# Designing a minibinder for a prolyl-tRNA synthetase associated domain

How does a small helical protein grip a surface that mixes greasy side chains, charges and exposed loop backbone? Covering the greasy parts is usually favorable, but polar groups buried along the way need partners to replace water. Our target, a prolyl-tRNA synthetase associated domain-containing protein from unclassified Clostridioides, poses this problem.

Target sequence: MFFVSDIYKEAPIKFDTPLQKEVYKILQNLSIEFERVDTDEAITMEDCVQIDKKLDMKMVKTLFLCNRQKTAFYLFIMPGDKPFKSANFSNALGVSRVSFAPAELMETMLGTKIGAATIFSAILDNDNIIQVVFDKDVVNEEWYGCSDGTTTSYMKIKTTQVIHDFLPFVCHTPSIIEL

Starting binder, 75 residues: MRRLSEEENERRRLKVLKEIFEEILEEAEEKGMSDEEIEELGAELAFNWAPSIYDKVMRYATQEGLVKFFEMVSQ

Predicted complex (target, then binder):
């Protein structure tokens, strides 16, 4: 049976990645409260539903996209239950056709495991080469549910603090699109 | 409580991979899709259904790759 822990309000005792460690340092520094769970690796849609039920939130889907020339990169955050179509994204943002970034770039640029793309990867983007983009429906949710950069730890935080506290701290001004 | 073993996780990943590639194969045969179209569909299915296996999906998301995948799993 897919494991989901009790809810914790403090950081993990041990960290699997350097990014995961920085996430919790920064959340504490900014006084951003969170609820989190440890899980088995979330592989199926039912696994994600179980996490959402435990934390009482809707987990976002975070996609790492780029143009054909790999000169522009986007971290697109959308509702987890909404299907993604790259043409719709490109049209709404008014940019050249995008595709999913290669798996190698996801690991090296985002500092995450495959499948664990997260807004927190903006911590590592010191040159601001990644444009953060929100689906409007995400902005309209009170709670923001996401990975901490791993496939086995998930959290809930206030959407307003992601947008107004975290993103300014890492110097990333988001675009908002409607799909 | 009891955590899933790596062996159980591999069985779960393989099941999802098979489901994704069955969906791709069905649509590719119906529409006569190019390798580029197969790759794009594979990426979309992976990120909509099982992002953690995206790299495994993309390894086989071509016409030749689909054949190799199903030959491998049928052994």
């Amino acid at each position: 049976m897919f494991f989901v822990s009790d809810i914790y309000k403090e950081a993990p005792i041990k960290f699997d990645t350097p990014l995961q460690k920085e996430v919790y340092k920064i959340l504490q520094n900014l006084s951003i409260e969170f609820e989190r769970v440890d899980t088995d690796e979330a592989i199926t849609m039912e696994d994600c539903v179980q996490i959402d039920k435990k934390l009482d939130m809707k987990m976002v889907k975070t996609l790492f996209l780029c143009n054909r020339q790999k000169t522009a990169f986007y971290l697109f955050i959308m509702p987890g239950d909404k299907p993604f179509k790259s043409a719709n994204f490109s049209n709404a943002l008014g940019v050249s056709r995008v595709s999913f970034a290669p798996a190698e770039l996801m690991e090296t640029m985002l500092g995450t495991k495959i499948g664990a793309a997260t807004i927190f990867s903006a911590i590592l983007d010191n040159d601001n080469i990644i444009q953060v983009v929100f689906d409007k429906d995400v902005v309209n949710e009170e709670w923001y549910g996401c990975s901490d950069g791993t496939t086995t730890s998930y959290m809930k935080i206030k959407t307003t603090q992601v947008i107004h506290d975290f993103l300014p701290f890492v110097c990333h001004t988001p675009s908002i699109i409607e799909l | 409580m009891r955590r899933l073993s790596e062996e159980e996780n591999e069985r779960r990943r393989l099941k999802v991979l098979k489901e994704i590639f069955e969906e791709i194969l069905e649509e590719a045969e119906e529409k006569g899709m190019s390798d580029e179209e197969i790759e794009e569909l594979g990426a979309e299915l992976a990120f909509n259904w099982a992002p953690s296996i995206y790299d495994k999906v993309m390894r086989y998301a071509t016409q030749e790759g689909l054949v190799k995948f199903f030959e491998m799993v049928s052994q």

All structures and binding changes here come from a computational model, not from measurement. Each candidate makes substitutions in the template, the best binder so far.

## 1. F47G

The binder's F47, in helix 2, rests against target F100 and M106. What happens when glycine replaces it?

Result: Predicted affinity increases sharply, and F47G enters the template. G47 makes no stable contact, but the binder shifts, bringing its N9 to target E41 and its V16 to target I43. The ring may have obstructed a better overall fit.

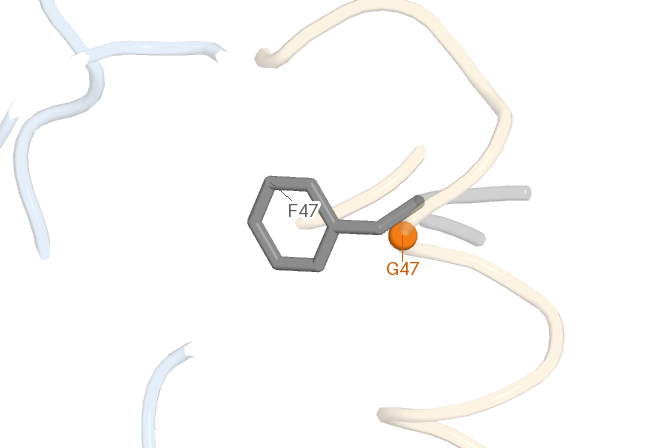
F47G, with the old binder overlaid on the new pose: old side chain gray, new residue orange, and no target residues (otherwise blue) near enough to draw. Each close-up shows one of several predicted models, with close polar atoms joined by dashes; the text counts only contacts that most of the models share.

## 2. E39T+N48T+K68R

Binder E39 grazes target S86, S99 and F100, while N48 and K68 brush target M45 and E104, respectively. How does changing all three play out?

Result: The calculation strongly disfavors it. T39 and R68 have no lasting partners, and binder M1 leaves target F3. These small losses hardly explain the drop.

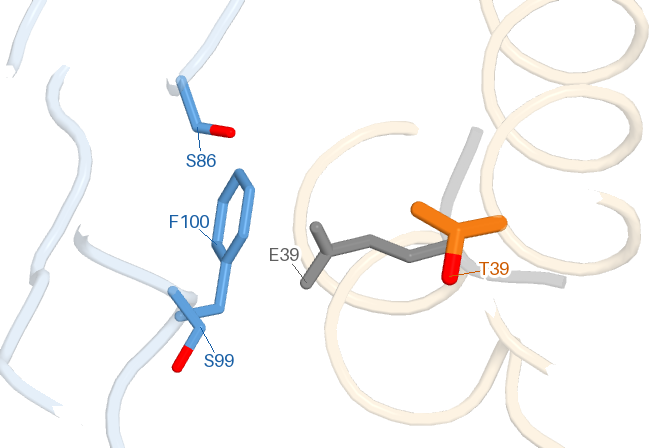
E39T beside target S86, S99 and F100.

## 3. R2E+E39P

Binder R2 skims target F3. What if its charge is reversed while E39, near target S99, becomes proline?

Result: The modelled interface deteriorates badly. Neither new residue engages the target, and binder R59 loses target F100 and M106. Proline may distort helix 2, though its effect is not isolated.

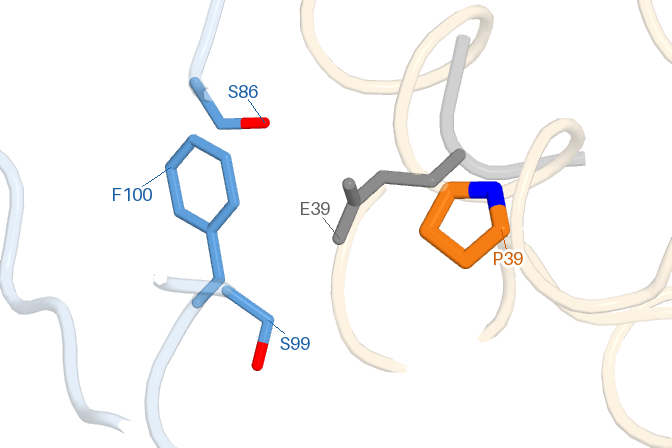
E39P with target S86, S99 and F100.

## 4. D55E

In helix 3, binder D55 hydrogen-bonds to the backbone of target G115. What does an extra methylene do?

Result: This candidate is expected to be a weaker binder. E55 keeps the bond and reaches target F100, but binder Y54 loses its packing against target L63 and F100. The longer acid may displace its neighbor in this template.

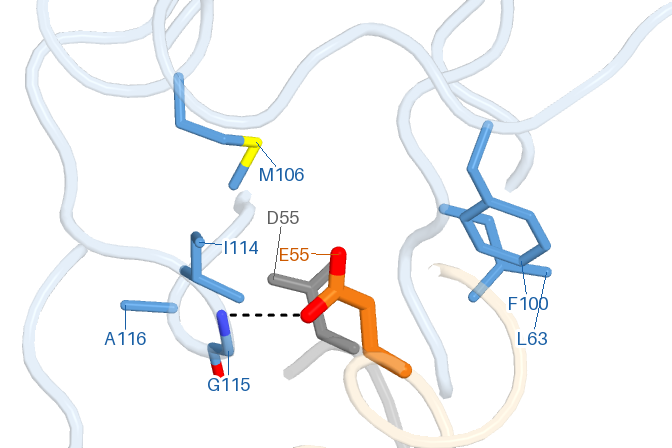
D55E among target L63, F100 and G115.

## 5. A50S+Y54F

Binder loop residue A50 lies against target A42 and I43, while Y54 meets target K61, L63 and F100. What comes of adding a hydroxyl to one and removing it from the other?

Result: The modelled interface improves, and both substitutions are kept. S50 adds hydrogen bonds to the backbone of target A42 and I43, while F54 retains the ring's partners. Either the new bonds or a less polar ring could be responsible.

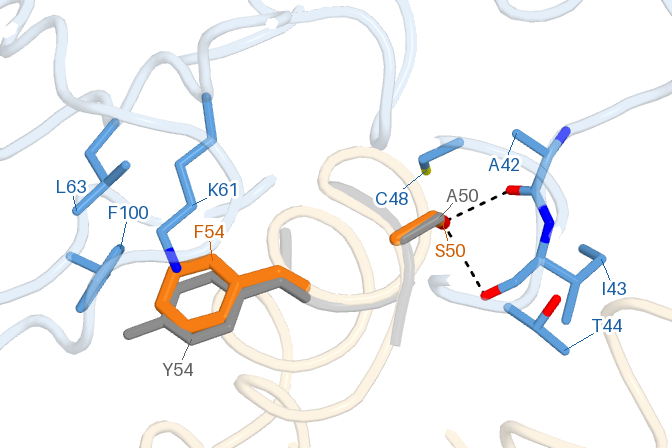
A50S+Y54F with target A42, I43, K61, L63 and F100.

## 6. D55N

Binder D55 now touches target M106 as well as bonding to G115. How does a neutral amide compare?

Result: Predicted affinity is about level, and the template stays. N55 bonds to the backbone of target T62 instead, suggesting that the charge is dispensable here.

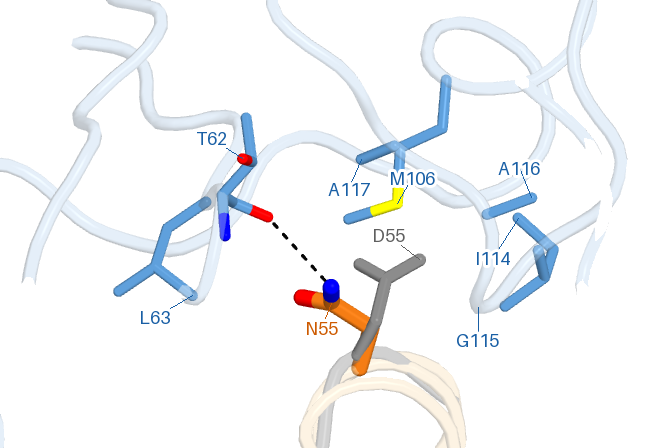
D55N near target T62, M106 and G115.

## 7. L4W+M58F

Binder L4 sits against target D40, and M58 against target F100. How do aromatic replacements fare?

Result: Predicted affinity decreases steeply. W4 adds target F2 and F58 keeps its partner, but binder N9 loses target E41 and R12 slips off target I43. The added bulk may unseat helix 1.

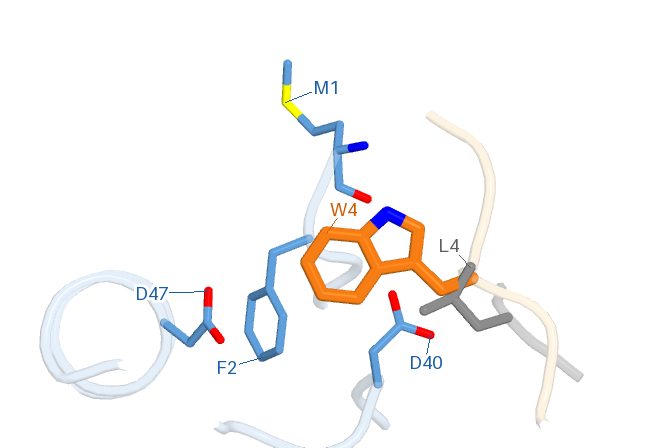
L4W beside target F2 and D40.

## 8. F54I+M58F

Binder F54 spans target K61, L63 and F100, sharing the last with M58. What if the ring moves one helical turn along?

Result: A much weaker binder is expected. I54 reaches only target K61, and F58 gains no new partner. Lost ring packing is a plausible cause, although M58F also accompanies the previous decline.

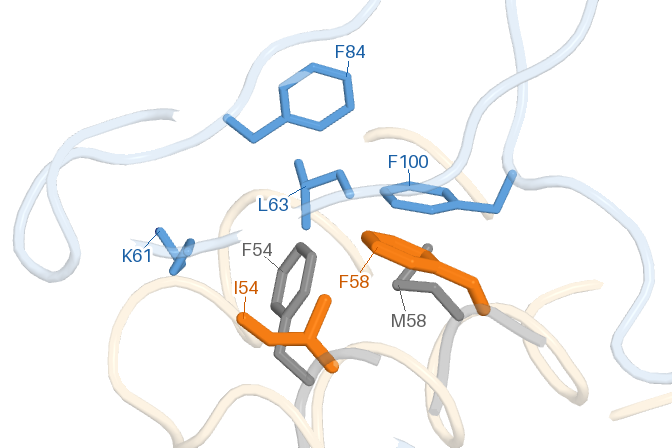
F54I+M58F with target K61, L63, F84 and F100.

## 9. D55P+R59Y

Binder D55 bonds to the target backbone at G115, and R59 does so at F64 and A101. What do proline and tyrosine offer?

Result: The pair is heavily disfavored by the calculation. P55 touches target G115 and Y59 meets target P102, A103 and I114, but those hydrogen bonds vanish. Packing alone apparently cannot replace them, and proline may strain helix 3.

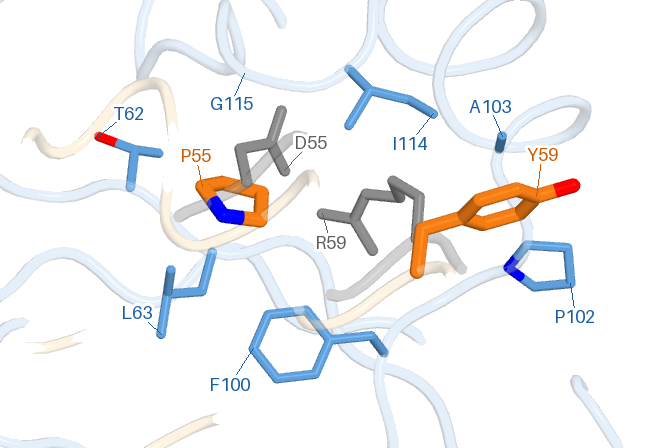
D55P+R59Y near target P102, A103, I114 and G115.

## 10. E40L+G47A+S52P

Binder E40 and G47 lightly touch target K85 and M45, respectively, and S52 bonds to the backbone of target G115. What follows from making all three more hydrophobic?

Result: The modelled interface deteriorates markedly. The binder repositions, with A47 against target L63 and P52 against target E41, and the bond from position 52 disappears. No single substitution can be blamed.

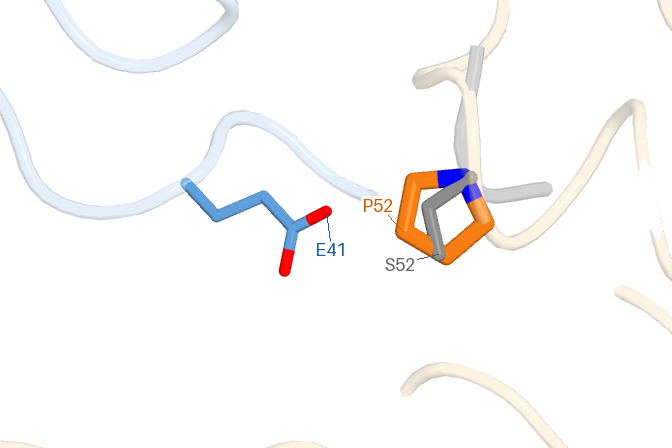
S52P beside target E41, with the old binder overlaid on the new pose.

## 11. N48T+S50F+P51S

Binder N48 grazes target M45, S50 bonds to target A42 and I43, and P51 rests on target M59 and K61. How does this stretch respond to remodelling?

Result: Predicted affinity decreases greatly. In a shifted pose, F50 lies against target M59, S147 and Y154, while S51 makes only glancing contact. The new packing probably cannot repay the lost hydrogen bonds and proline contacts.

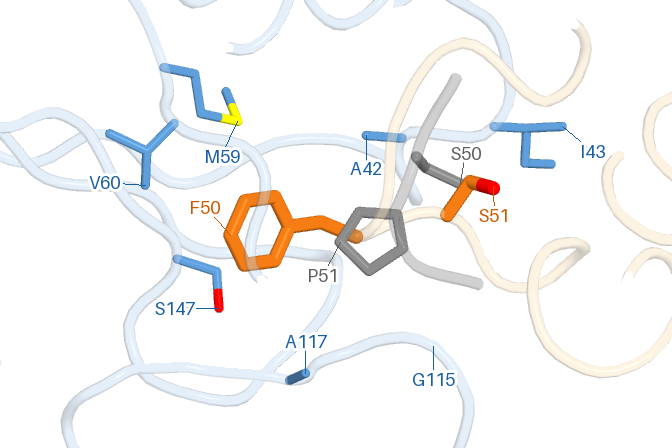
S50F+P51S near target A42, I43 and M59, with the old binder overlaid on the new pose.

## 12. L4R

Binder L4 holds target D40 through packing and a backbone hydrogen bond. What does a positive charge change?

Result: The calculation shows no real preference, so L4 stays. R4 keeps both contacts and adds a salt bridge to target D40, perhaps offset by the cost of shedding water.

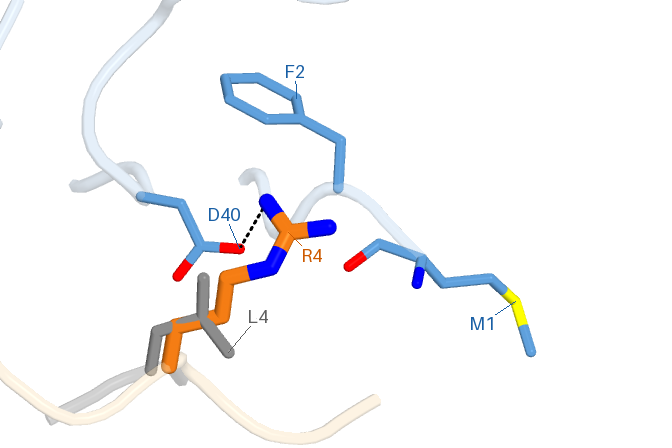
L4R with target M1, F2 and D40.

## 13. R59H

Besides its backbone bonds, binder R59 nestles among target F100, A103, M106 and I114. How does histidine compare?

Result: Predicted binding is essentially unchanged, and the template stands. H59 preserves that packing and the bond to target A101, which may be the important parts of arginine's role.

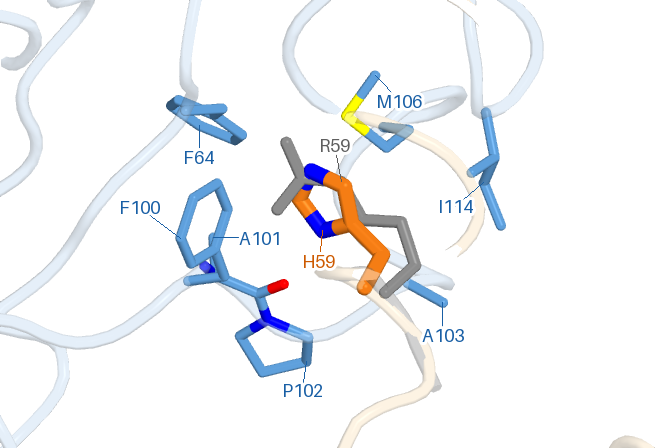
R59H among target F100, A101, M106 and I114.

## 14. N48F+S50L+R59L

Binder N48 brushes target M45, while S50 and R59 bond to target backbone around I43 and A101. What if all three become nonpolar?

Result: This is expected to be a far weaker binder. The pose changes and F48 finds target M59 and K61, but L50 scarcely makes contact and L59 disengages. Losing both polar anchors is the likely cost.

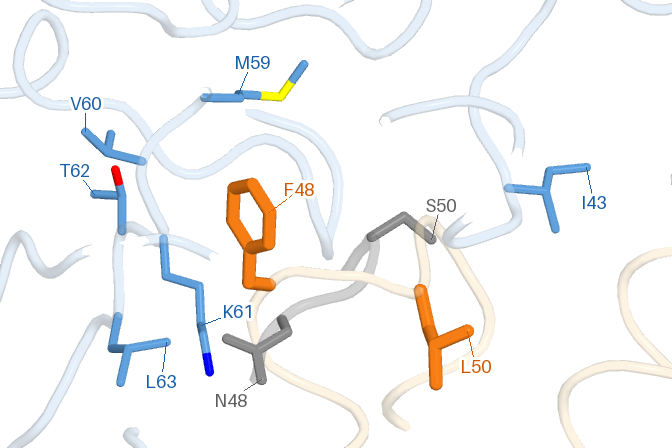
N48F+S50L near target I43, M59 and K61, with the old binder overlaid on the new pose.

## 15. R12L+D55N

In helix 1, binder R12 forms a salt bridge with target D47, bonds to the E41 backbone and leans on I43. What happens when it becomes leucine and D55, beside target G115, becomes asparagine?

Result: The modelled interface deteriorates severely. L12 merely grazes target I43. Since D55N alone is neutral on this template, losing arginine's interactions is the probable cause.

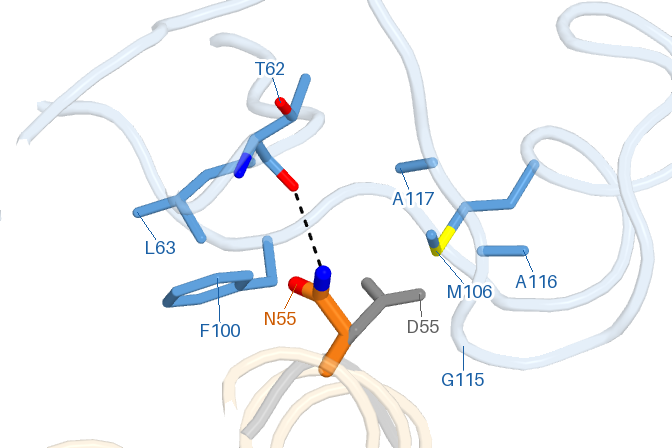
D55N with target T62, L63 and G115.

## 16. E40D+S52Q

Binder E40 skims target K85, and S52 bonds to target G115. What comes of shortening one and lengthening the other?

Result: Predicted affinity holds roughly steady, and neither is kept. D40 forms a salt bridge with target R97, while Q52 contacts target E41, G115 and T151 and bonds to the A42 backbone. The contacts do not explain why no gain follows.

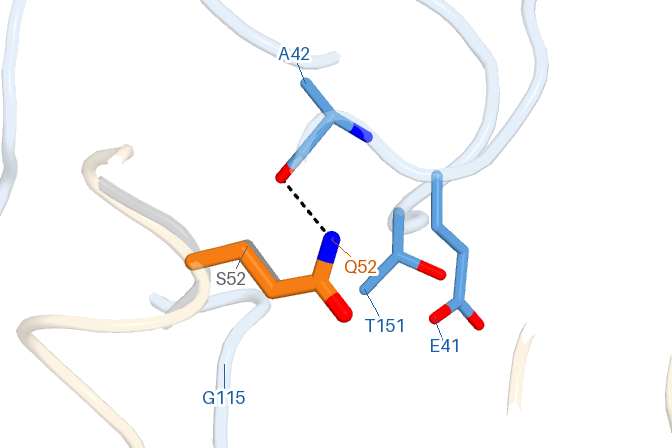
S52Q among target E41, A42, G115 and T151.

## 17. S52L+D55E+R59H

Binder S52 and D55 both bond to the target backbone at G115, and R59 at F64 and A101. How do three simultaneous helix 3 substitutions fare?

Result: The calculation favors the combination, which becomes the template. L52 fits against target E41, G115 and T151, H59 keeps the A101 bond, and E55 bonds to the target backbone at G115, A116 and A117. Consecutive backbone NH groups can cradle a carboxylate, which may help here. Yet D55E alone is disfavored on an earlier template and R59H alone is neutral, so the gain may come from L52 or depend on context.

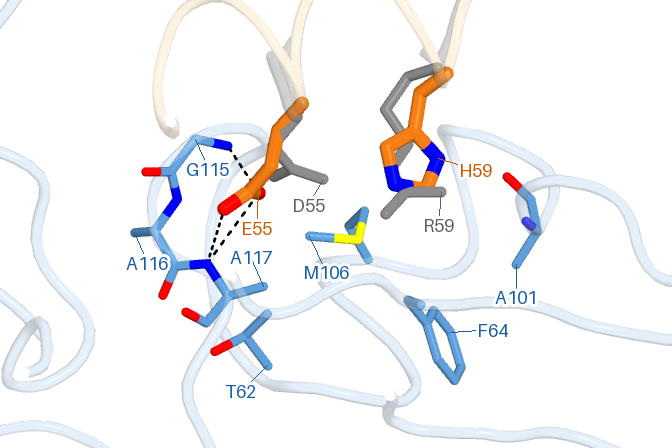
D55E+R59H with target A101, G115, A116 and A117.

## 18. R12Y+F54E+E55N

Binder R12 pairs with target D47, F54 contacts target K61, L63 and F84, and E55 holds the target's G115 loop. What does redistributing the charges do?

Result: Predicted affinity decreases. E54 gains a salt bridge to target K61 but gives up the ring's packing, Y12 retains only target I43, and N55 loses the loop bonds. The new charge pair seemingly cannot cover these losses.

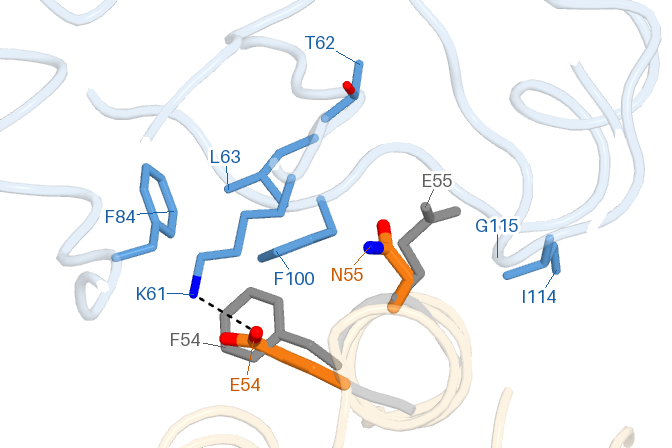
F54E+E55N near target K61, L63, F84 and G115.

## What this target wants

Candidate 17 is the best design, carrying F47G+A50S+S52L+Y54F+D55E+R59H. The calculation strongly favors it over the start, and its interface is confidently predicted.

Final sequence: MRRLSEEENERRRLKVLKEIFEEILEEAEEKGMSDEEIEELGAELAGNWSPLIFEKVMHYATQEGLVKFFEMVSQ

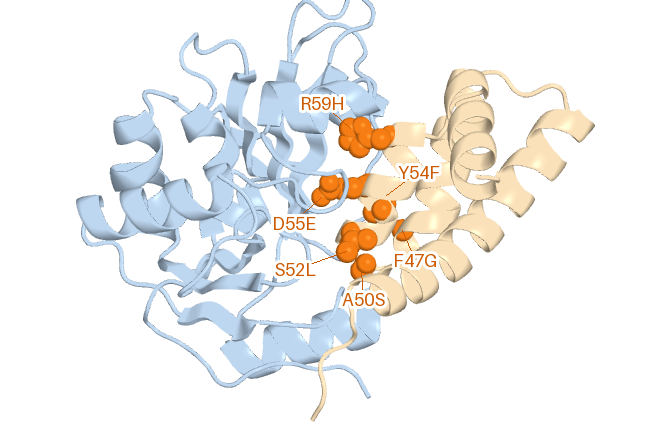
The final complex, with the target pale blue, the binder pale orange and substituted side chains as orange spheres.

The predictions favor a binder that gives the target's exposed backbone polar partners: serine at 50 for target A42 and I43, histidine or arginine at 59 for target A101, and a hydrogen-bonding residue at 55 near target G115. Glutamate suits position 55 in the final setting, alongside L52 and H59. Binder R12 appears important for tying together target E41, I43 and D47.

Around these anchors, the favored designs place binder P51 against target M59 and K61, F54 against target K61 and L63, and M58 against target F100. Glycine in place of phenylalanine at 47 gives the clearest single predicted gain, apparently by letting the binder reseat.

The predictions disfavor candidates that put bulky hydrophobes at the polar anchors, new prolines in helices or phenylalanine at 58, although these changes all come with other substitutions. Extra salt bridges from positions 4 and 40 bring no evident predicted benefit.